# Designing a nanobody against molybdopterin synthase sulfur carrier subunit

The target is a bacterial molybdopterin synthase sulfur carrier subunit.

Target sequence: MITVHIKLFALGRELIGTGELDWNCPEGTTVETLLKQLKNEYPRFAELTSFLTAVNMEYVEPNTALKDGDEVAIIPPVSGG

Starting nanobody, numbered sequentially along the chain: EVQLQASGGGFVQPGGSLRLSCAASGSTDGLLGMGWFRQAPGKEREFVSAISLFGGGRSYYADSVKGRFTISRDNSKNTVYLQMNSLRAEDTATYYCAPTRGRYGEPQGDYWGQGTQVTVSS

Here is the predicted structure of the unmutated complex.
């Protein structure tokens, strides 16, 4: 099992009810799988339909494998203004 | 809306140390991290260091400062520090702190402010 640290902003923060949470998952869990796990635990998270994912302050593809202690940010788009 | 204020610059001899502070007024909940950037006269602003404001607070450094500079944050996550040791003449610059998010501690918005001057000279 690994633990990752999740940071949420804006709508994502509202849908989950916190701006930060620690998440335990199996070794080899990918960003894509993490997002599915979040939607399963927090069904309203599926309402967030557009966002970028950063791991350790670097944008990543969904098939990126996570490691213990990784910092995962779920970043909805900011206003285009 | 967060506002950031850099301070702690000064004049120091080569090999000396300085500690910079970046204080946030307002909530940092909308920020991925806070970072330090610097600009010497005639040069582009360059990344120095960043620290994430969540989880364990992972730190990032430009290669030119690794081993000499240390970034840290207080428990409230409203103040970030840059401890600069073994300073060299090439570290002379105006140092800015800015909120970061996404790749490489990218600055968020236009909030560069006035910065704080660090001068390393005999």
């Amino acid at each position: 099992m690994i633990t990752v640290h999740i940071k949420l902003f804006a709508l994502g923060r509202e849908l989950i009810g916190t701006g930060e949470l620690d998440w335990n998952c199996p070794e080899g869990t990918t960003v894509e799988t993490l997002l599915k796990q979040l939607k399963n635990e927090y069904p309203r998270f599926a309402e967030l339909t557009s966002f970028l994912t950063a791991v350790n302050m670097e944008y990543v593809e969904p098939n990126t494998a996570l490691k213990d202690g990784d910092e995962v940010a779920i970043i909805p788009p900011v206003s285009g203004g | 809306e967060v506002q950031l204020q850099a301070s702690g610059g000064g004049f120091v001899q080569p090999g000396g140390s300085l500690r910079l502070s970046c204080a946030a007024s307002g909530s940092t909940d909308g920020l991925l991290g806070m970072g330090w950037f610097r600009q010497a006269p005639g040069k582009e602003r360059e990344f120095v260091s960043a620290i994430s404001l969540f989880g364990g607070g992972r730190s990032y450094y430009a290669d030119s400062v690794k081993g000499r500079f240390t970034i840290s944050r207080d428990n409230s996550k409203n103040t970030v520090y840059l401890q600069m040791n073994s300073l060299r003449a090439e570290d002379t610059a105006t140092y800015y702190c800015a909120p970061t998010r996404g790749r490489y501690g990218e600055p968020q918005g236009d909030y560069w402010g006035q910065g704080t001057q660090v001068t390393v000279s005999s």

All structures and outcomes here are computed predictions, untested by experiment.

## 1. What do L31F in CDR1 and G102N in CDR3 do for the nanobody?

Prediction: The variant is more likely to bind, by the model. The starting design has no reliable placement, whereas now F31 brushes target K7 and F9, and N102 grazes target M57. Such light contacts do not explain the gain. Both mutations enter the working design.

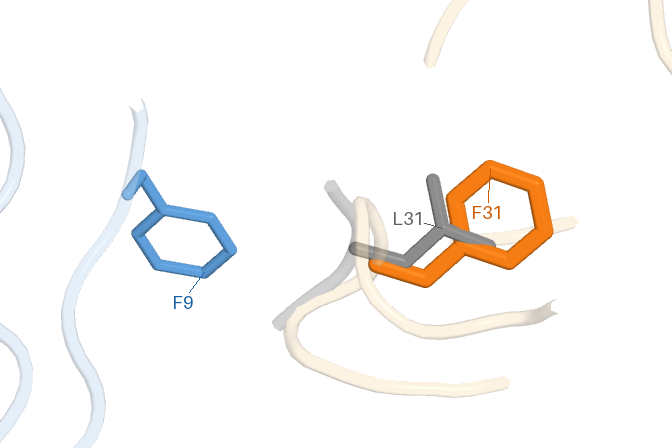
L31F beside target F9, with the old side chain gray, the new one orange and the target blue. The close-ups each come from a single predicted structure, whose polar contacts are dashed; the description keeps to bonds found in a majority of the models.

## 2. How does CDR2 respond to F54Y and R58G?

Prediction: The calculation strongly disfavors the pair. Binder F54 nestles among target H5, I6, K7, E20, E71 and V72, while R58 hydrogen-bonds to target N56 and forms a salt bridge with D70. The variant cannot be placed reliably. An awkward hydroxyl, the lost arginine side chain or both could be responsible.

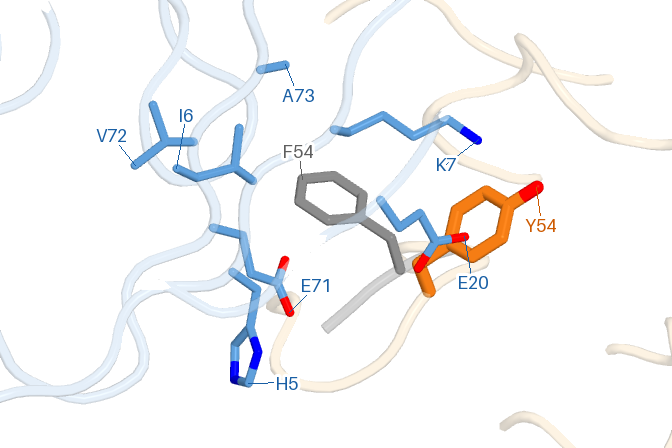
F54Y overlaid on the earlier pose, among target H5, I6, K7, E20 and E71 to A73.

## 3. What if N102G restores the original glycine?

Prediction: Binding is expected to weaken. Either residue only grazes target M57, but with glycine the neighboring binder R103 stops resting against target E58. Asparagine may help indirectly, by restraining a loop that glycine leaves flexible. N102 stays.

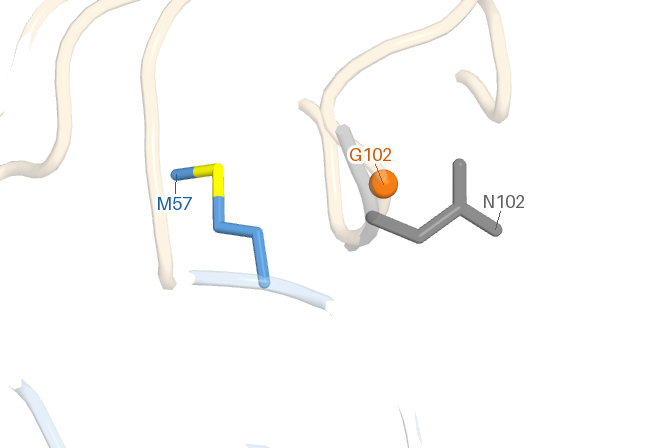
N102G beside target M57.

## 4. What comes of pairing S52Y with G57K?

Prediction: By the model, binding becomes far less likely. Binder S52 lies against target M57 and hydrogen-bonds to target E71, as does the backbone of binder G57. No dependable pose remains after the mutations, which suggests that larger side chains crowd this close approach.

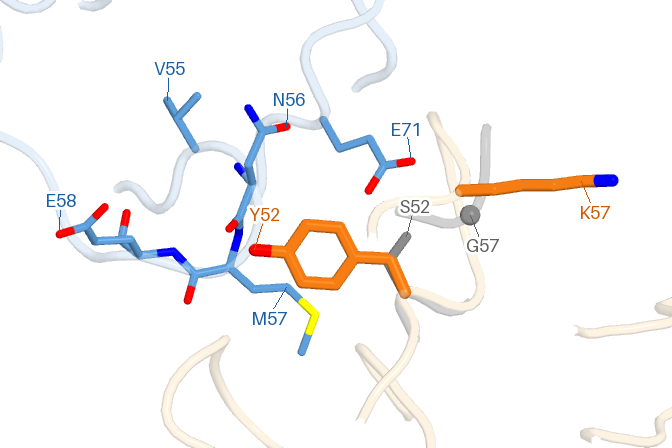
S52Y and G57K overlaid on the earlier pose, near target V55 to E58 and E71.

## 5. How do I51Y and R58L fare together?

Prediction: They are predicted to weaken binding greatly. Binder I51 only skims target M57, but R58 reaches target N56, D70 and E71, and the variant has no clear placement. Leucine cannot supply arginine's polar side-chain contacts, though the bulky tyrosine could also disturb CDR2.

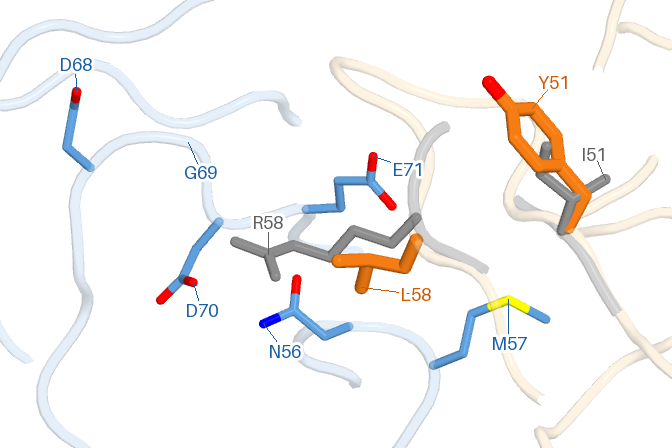
R58L and I51Y overlaid on the earlier pose, near target N56, M57 and D68 to E71.

## 6. What follows from F31I and Y104G?

Prediction: The calculation disfavors this variant. Binder F31 lightly touches target K7 and F9, and Y104 hydrogen-bonds to target E58. With both aromatic rings replaced, the pose becomes uncertain. Lost contacts or a looser CDR3 could be the cause.

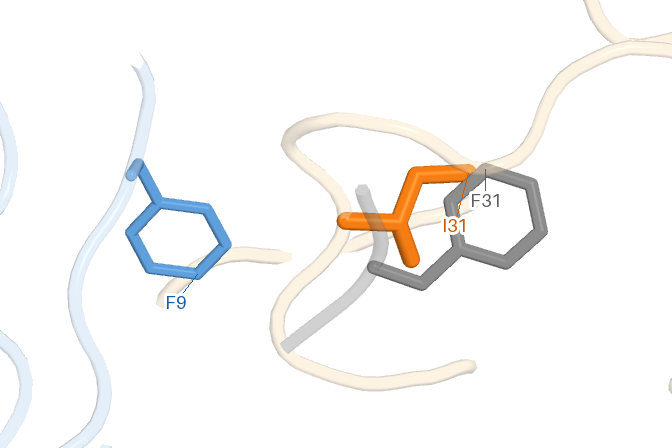
F31I beside target F9.

## 7. What happens when G30D and G56P replace two glycines?

Prediction: Binding is predicted to strengthen. Where G30 merely brushes target F9, D30 forms a salt bridge with target R13. P56 trades glycine's backbone hydrogen bond to target E71 for packing against H5 and E71, and binder R58 gains a hydrogen bond to the backbone of target G69. Charge pairing and a stiffer CDR2 may each contribute. Both mutations are carried forward.

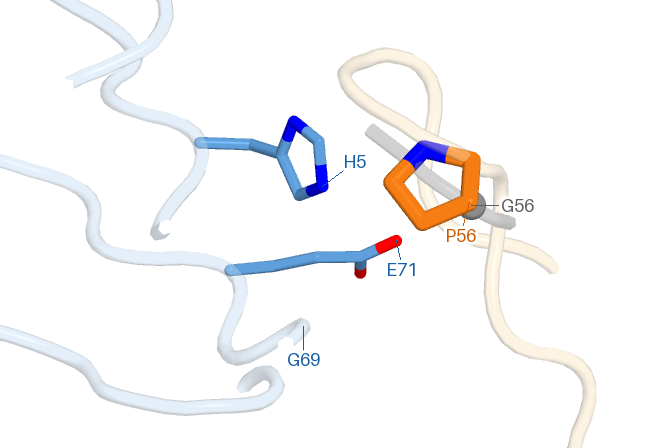
G56P with target H5, G69 and E71.

## 8. Where do D30Y and R103N take the design?

Prediction: It is less likely to bind, by the model. Y30 gives up the salt bridge to target R13 and only skims F9, although binder D29 takes over that pairing. N103 keeps the backbone hydrogen bond with target M57 and adds a bond to the backbone of target N56, but loses the salt bridge to E58. The new contacts apparently fail to compensate.

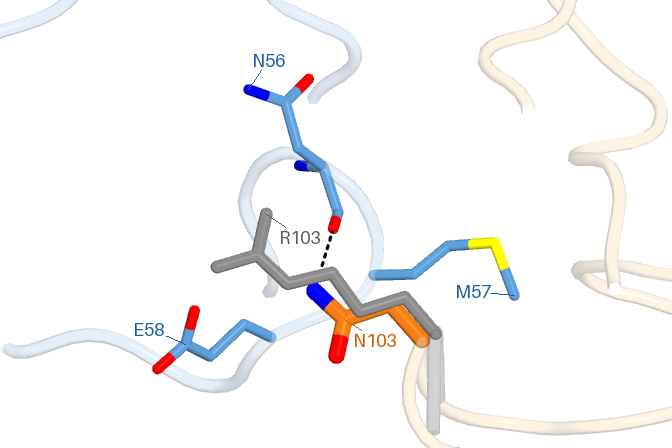
R103N with target N56, M57 and E58.

## 9. What is the effect of F54L with G57V?

Prediction: Much weaker binding is expected. The model can no longer position the nanobody with confidence. Leucine may fill the patch around target I6 and V72 less well than a flat ring, and branched valine may distort the binder backbone that bonds to target E71.

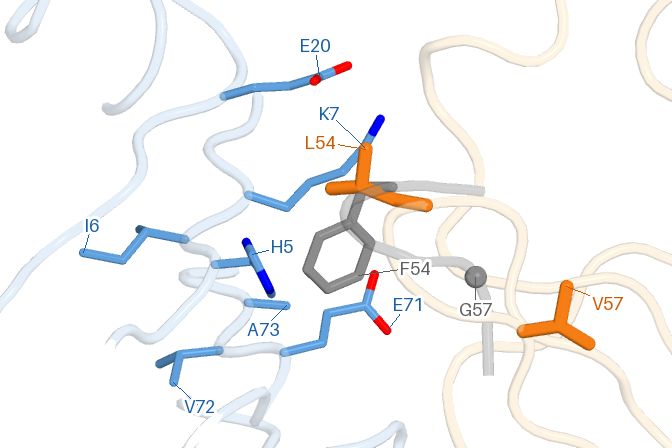
F54L and G57V near target H5, I6, K7, E20 and E71 to A73.

## 10. What does Y104R do near target E58?

Prediction: The calculation has no real preference. Binder Y104 only brushes E58 in the working design, and R104 finds no lasting partner despite its complementary charge. A nearby opposite charge does not guarantee a salt bridge. Y104 is retained.

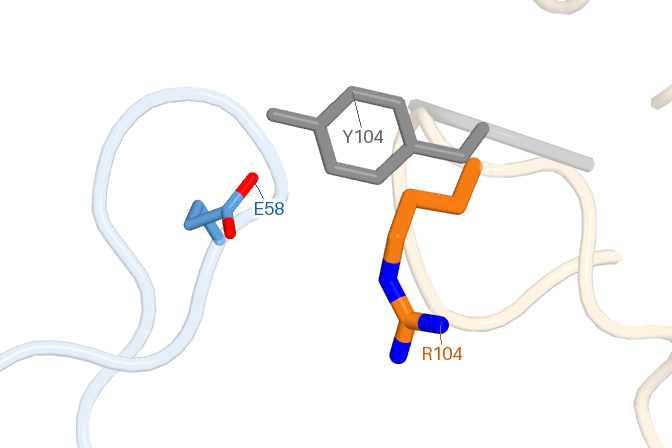
Y104R near target E58.

## 11. How does CDR1 respond to D30G and F31I?

Prediction: The model makes this variant far less likely to bind. G30 loses the salt bridge to target R13, and I31 grazes target F9 but no longer K7. Binder D29 picks up the salt bridge while losing its backbone hydrogen bonds to target K7 and R13, and binder F54 slips off target I6. The disturbance seems to spread beyond CDR1.

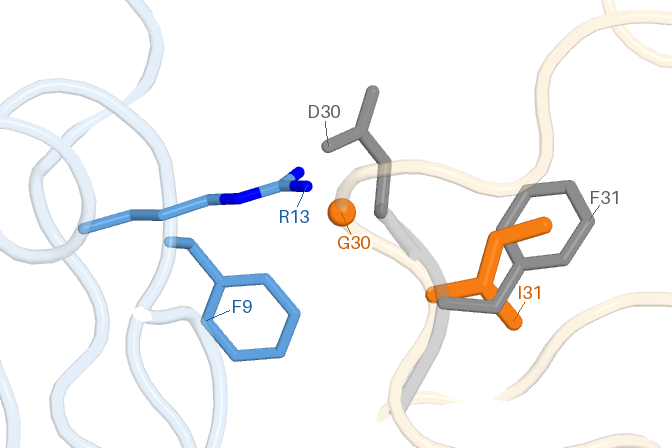
D30G and F31I with target F9 and R13.

## 12. What about P56Y together with Y104H?

Prediction: This combination is disfavored by the calculation. Y56 lies against target H5 and G69 and regains a backbone hydrogen bond to E71, but lacks proline's packing on that glutamate. H104, like tyrosine, only brushes target E58. The contacts offer no clear explanation, though losing proline's rigidity may matter.

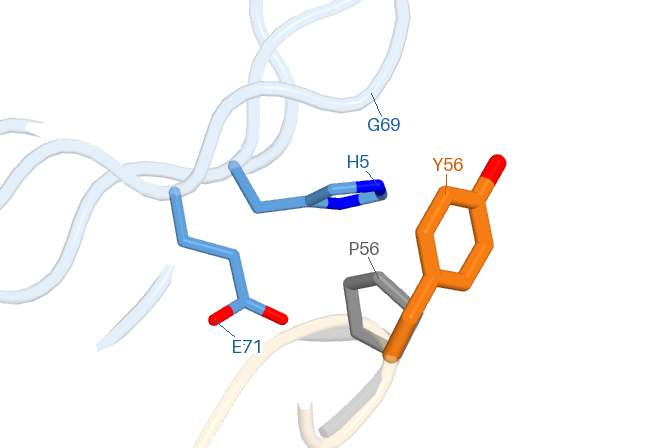
P56Y with target H5, G69 and E71.

## 13. What does G57R do on its own?

Prediction: It is expected to weaken binding. The backbone hydrogen bond to target E71 survives, and arginine adds no contact. Since the variants carrying lysine or valine here also fare poorly, this position may need glycine's small size or backbone freedom.

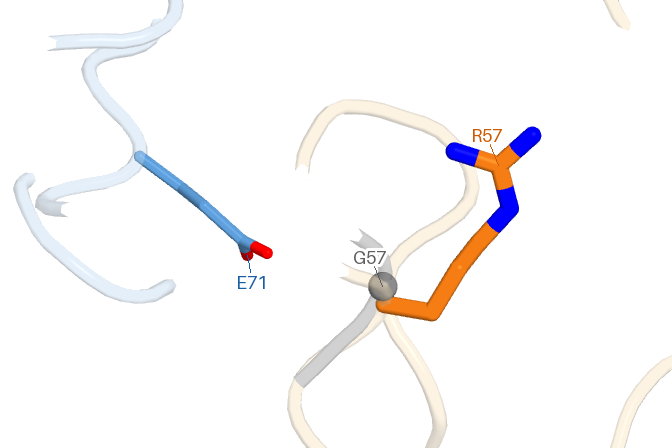
G57R beside target E71.

## 14. How does F54L fare alongside R101L?

Prediction: The calculation heavily disfavors it, and no trustworthy pose emerges. Binder R101 only grazes target M57, whereas F54 covers a broad patch including target H5, I6 and V72. Every variant replacing F54 loses its placement, which points toward the phenylalanine, although none changes it alone.

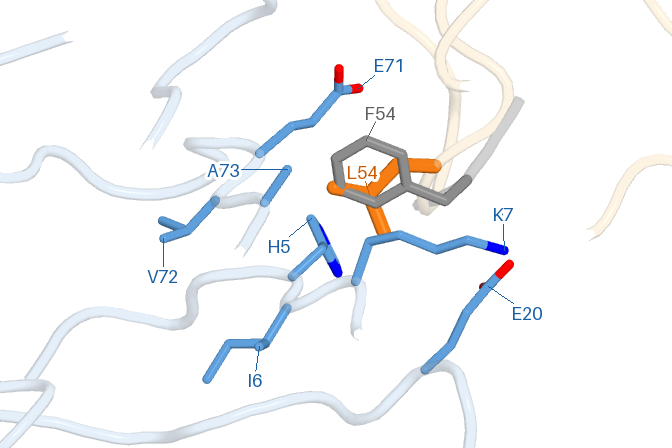
F54L among target H5, I6, K7, E20 and E71 to A73.

## 15. What difference does R58H make?

Prediction: The model finds binding more likely. H58 keeps arginine's hydrogen bonds to target N56, E71 and the G69 backbone, and still rests against E71, though no longer against N56. Unlike glycine or leucine, histidine has a polar side chain, and it may hold these partners with less flexibility than arginine. R58H joins the working design.

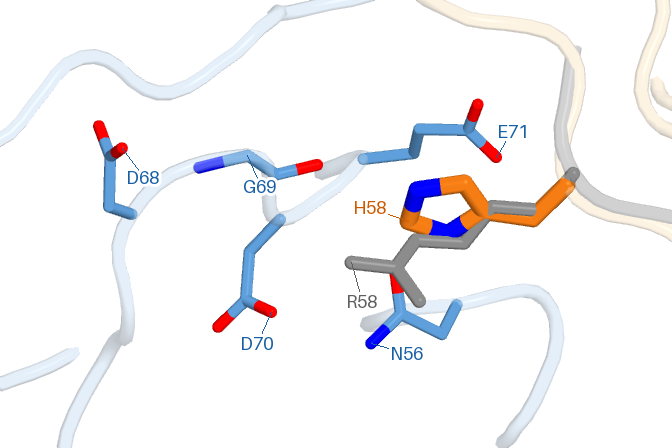
R58H with target N56 and D68 to E71.

## 16. What results from L32M and T100V?

Prediction: The pair is favored by the calculation. L32 sits against target F9 and M57, while M32 contacts target A54, M57, A73 and I75. Unbranched methionine plausibly fits this nonpolar surface better. V100, like threonine, only skims target M57, but an indirect contribution cannot be excluded. Both mutations are kept.

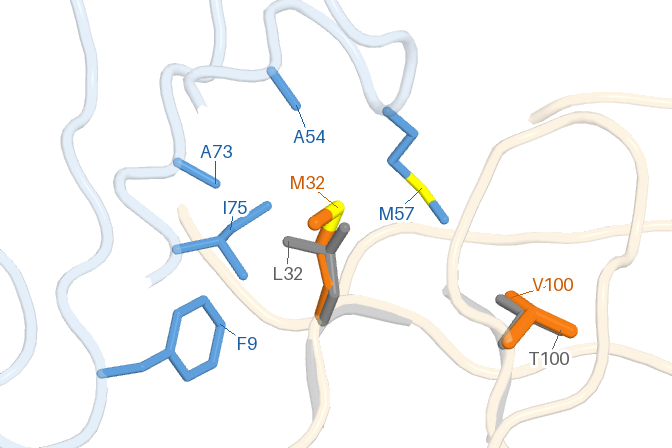
L32M and T100V with target F9, A54, M57, A73 and I75.

## 17. What if R103E reverses a charge in CDR3?

Prediction: Binding is predicted to weaken sharply. The backbone hydrogen bond with target M57 persists, but packing on M57 disappears, and the salt bridge to target E58 gives way to two neighboring negative charges. Binder Y104 also loses E58, and binder F54 loses target I6. Repulsion probably unsettles the interface, and R103 stays.

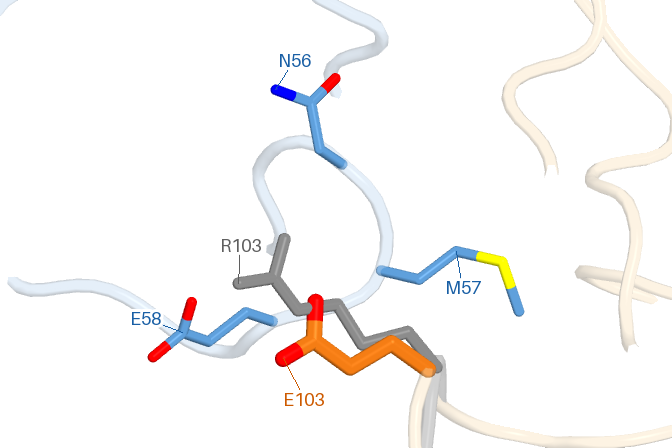
R103E with target N56, M57 and E58.

## What does this target want from a binder?

The best design is variant 16, which carries G30D, L31F, L32M, G56P, R58H, T100V and G102N. By the model, it is far more likely to bind than the starting nanobody.

Final sequence: EVQLQASGGGFVQPGGSLRLSCAASGSTDDFMGMGWFRQAPGKEREFVSAISLFGPGHSYYADSVKGRFTISRDNSKNTVYLQMNSLRAEDTATYYCAPVRNRYGEPQGDYWGQGTQVTVSS

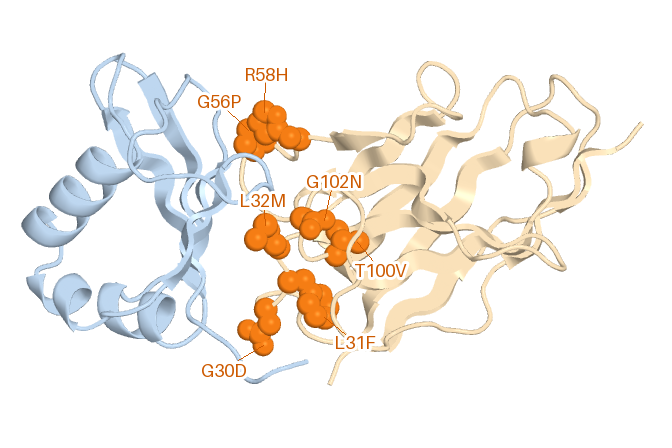
The final complex, with the target pale blue, the binder pale orange and side chains that differ from the start as orange spheres.

The predictions favor two nonpolar anchors on the binder: phenylalanine at 54 for the patch around target H5, I6 and V72, and methionine at 32 for target A54, M57, A73 and I75. Around target E71 they favor a compact CDR2, with small, polar S52, rigid P56, glycine at 57 and a hydrogen-bonding histidine at 58. The binder's framework Y60 adds packing against target N56 and M57 and a hydrogen bond to the N56 backbone.

Complementary charges complete the modelled interface, with an acidic side chain at binder position 30 facing target R13 and arginine at 103 facing target E58. Asparagine is preferred to glycine at binder position 102, while 104 accepts tyrosine or arginine.

The calculations argue against a negative charge at binder position 103 and a large side chain at 57. On the less certain evidence of paired mutations, they also discourage replacing F54, enlarging S52, putting isoleucine at 31, or removing the polar side chains at 30 and 58.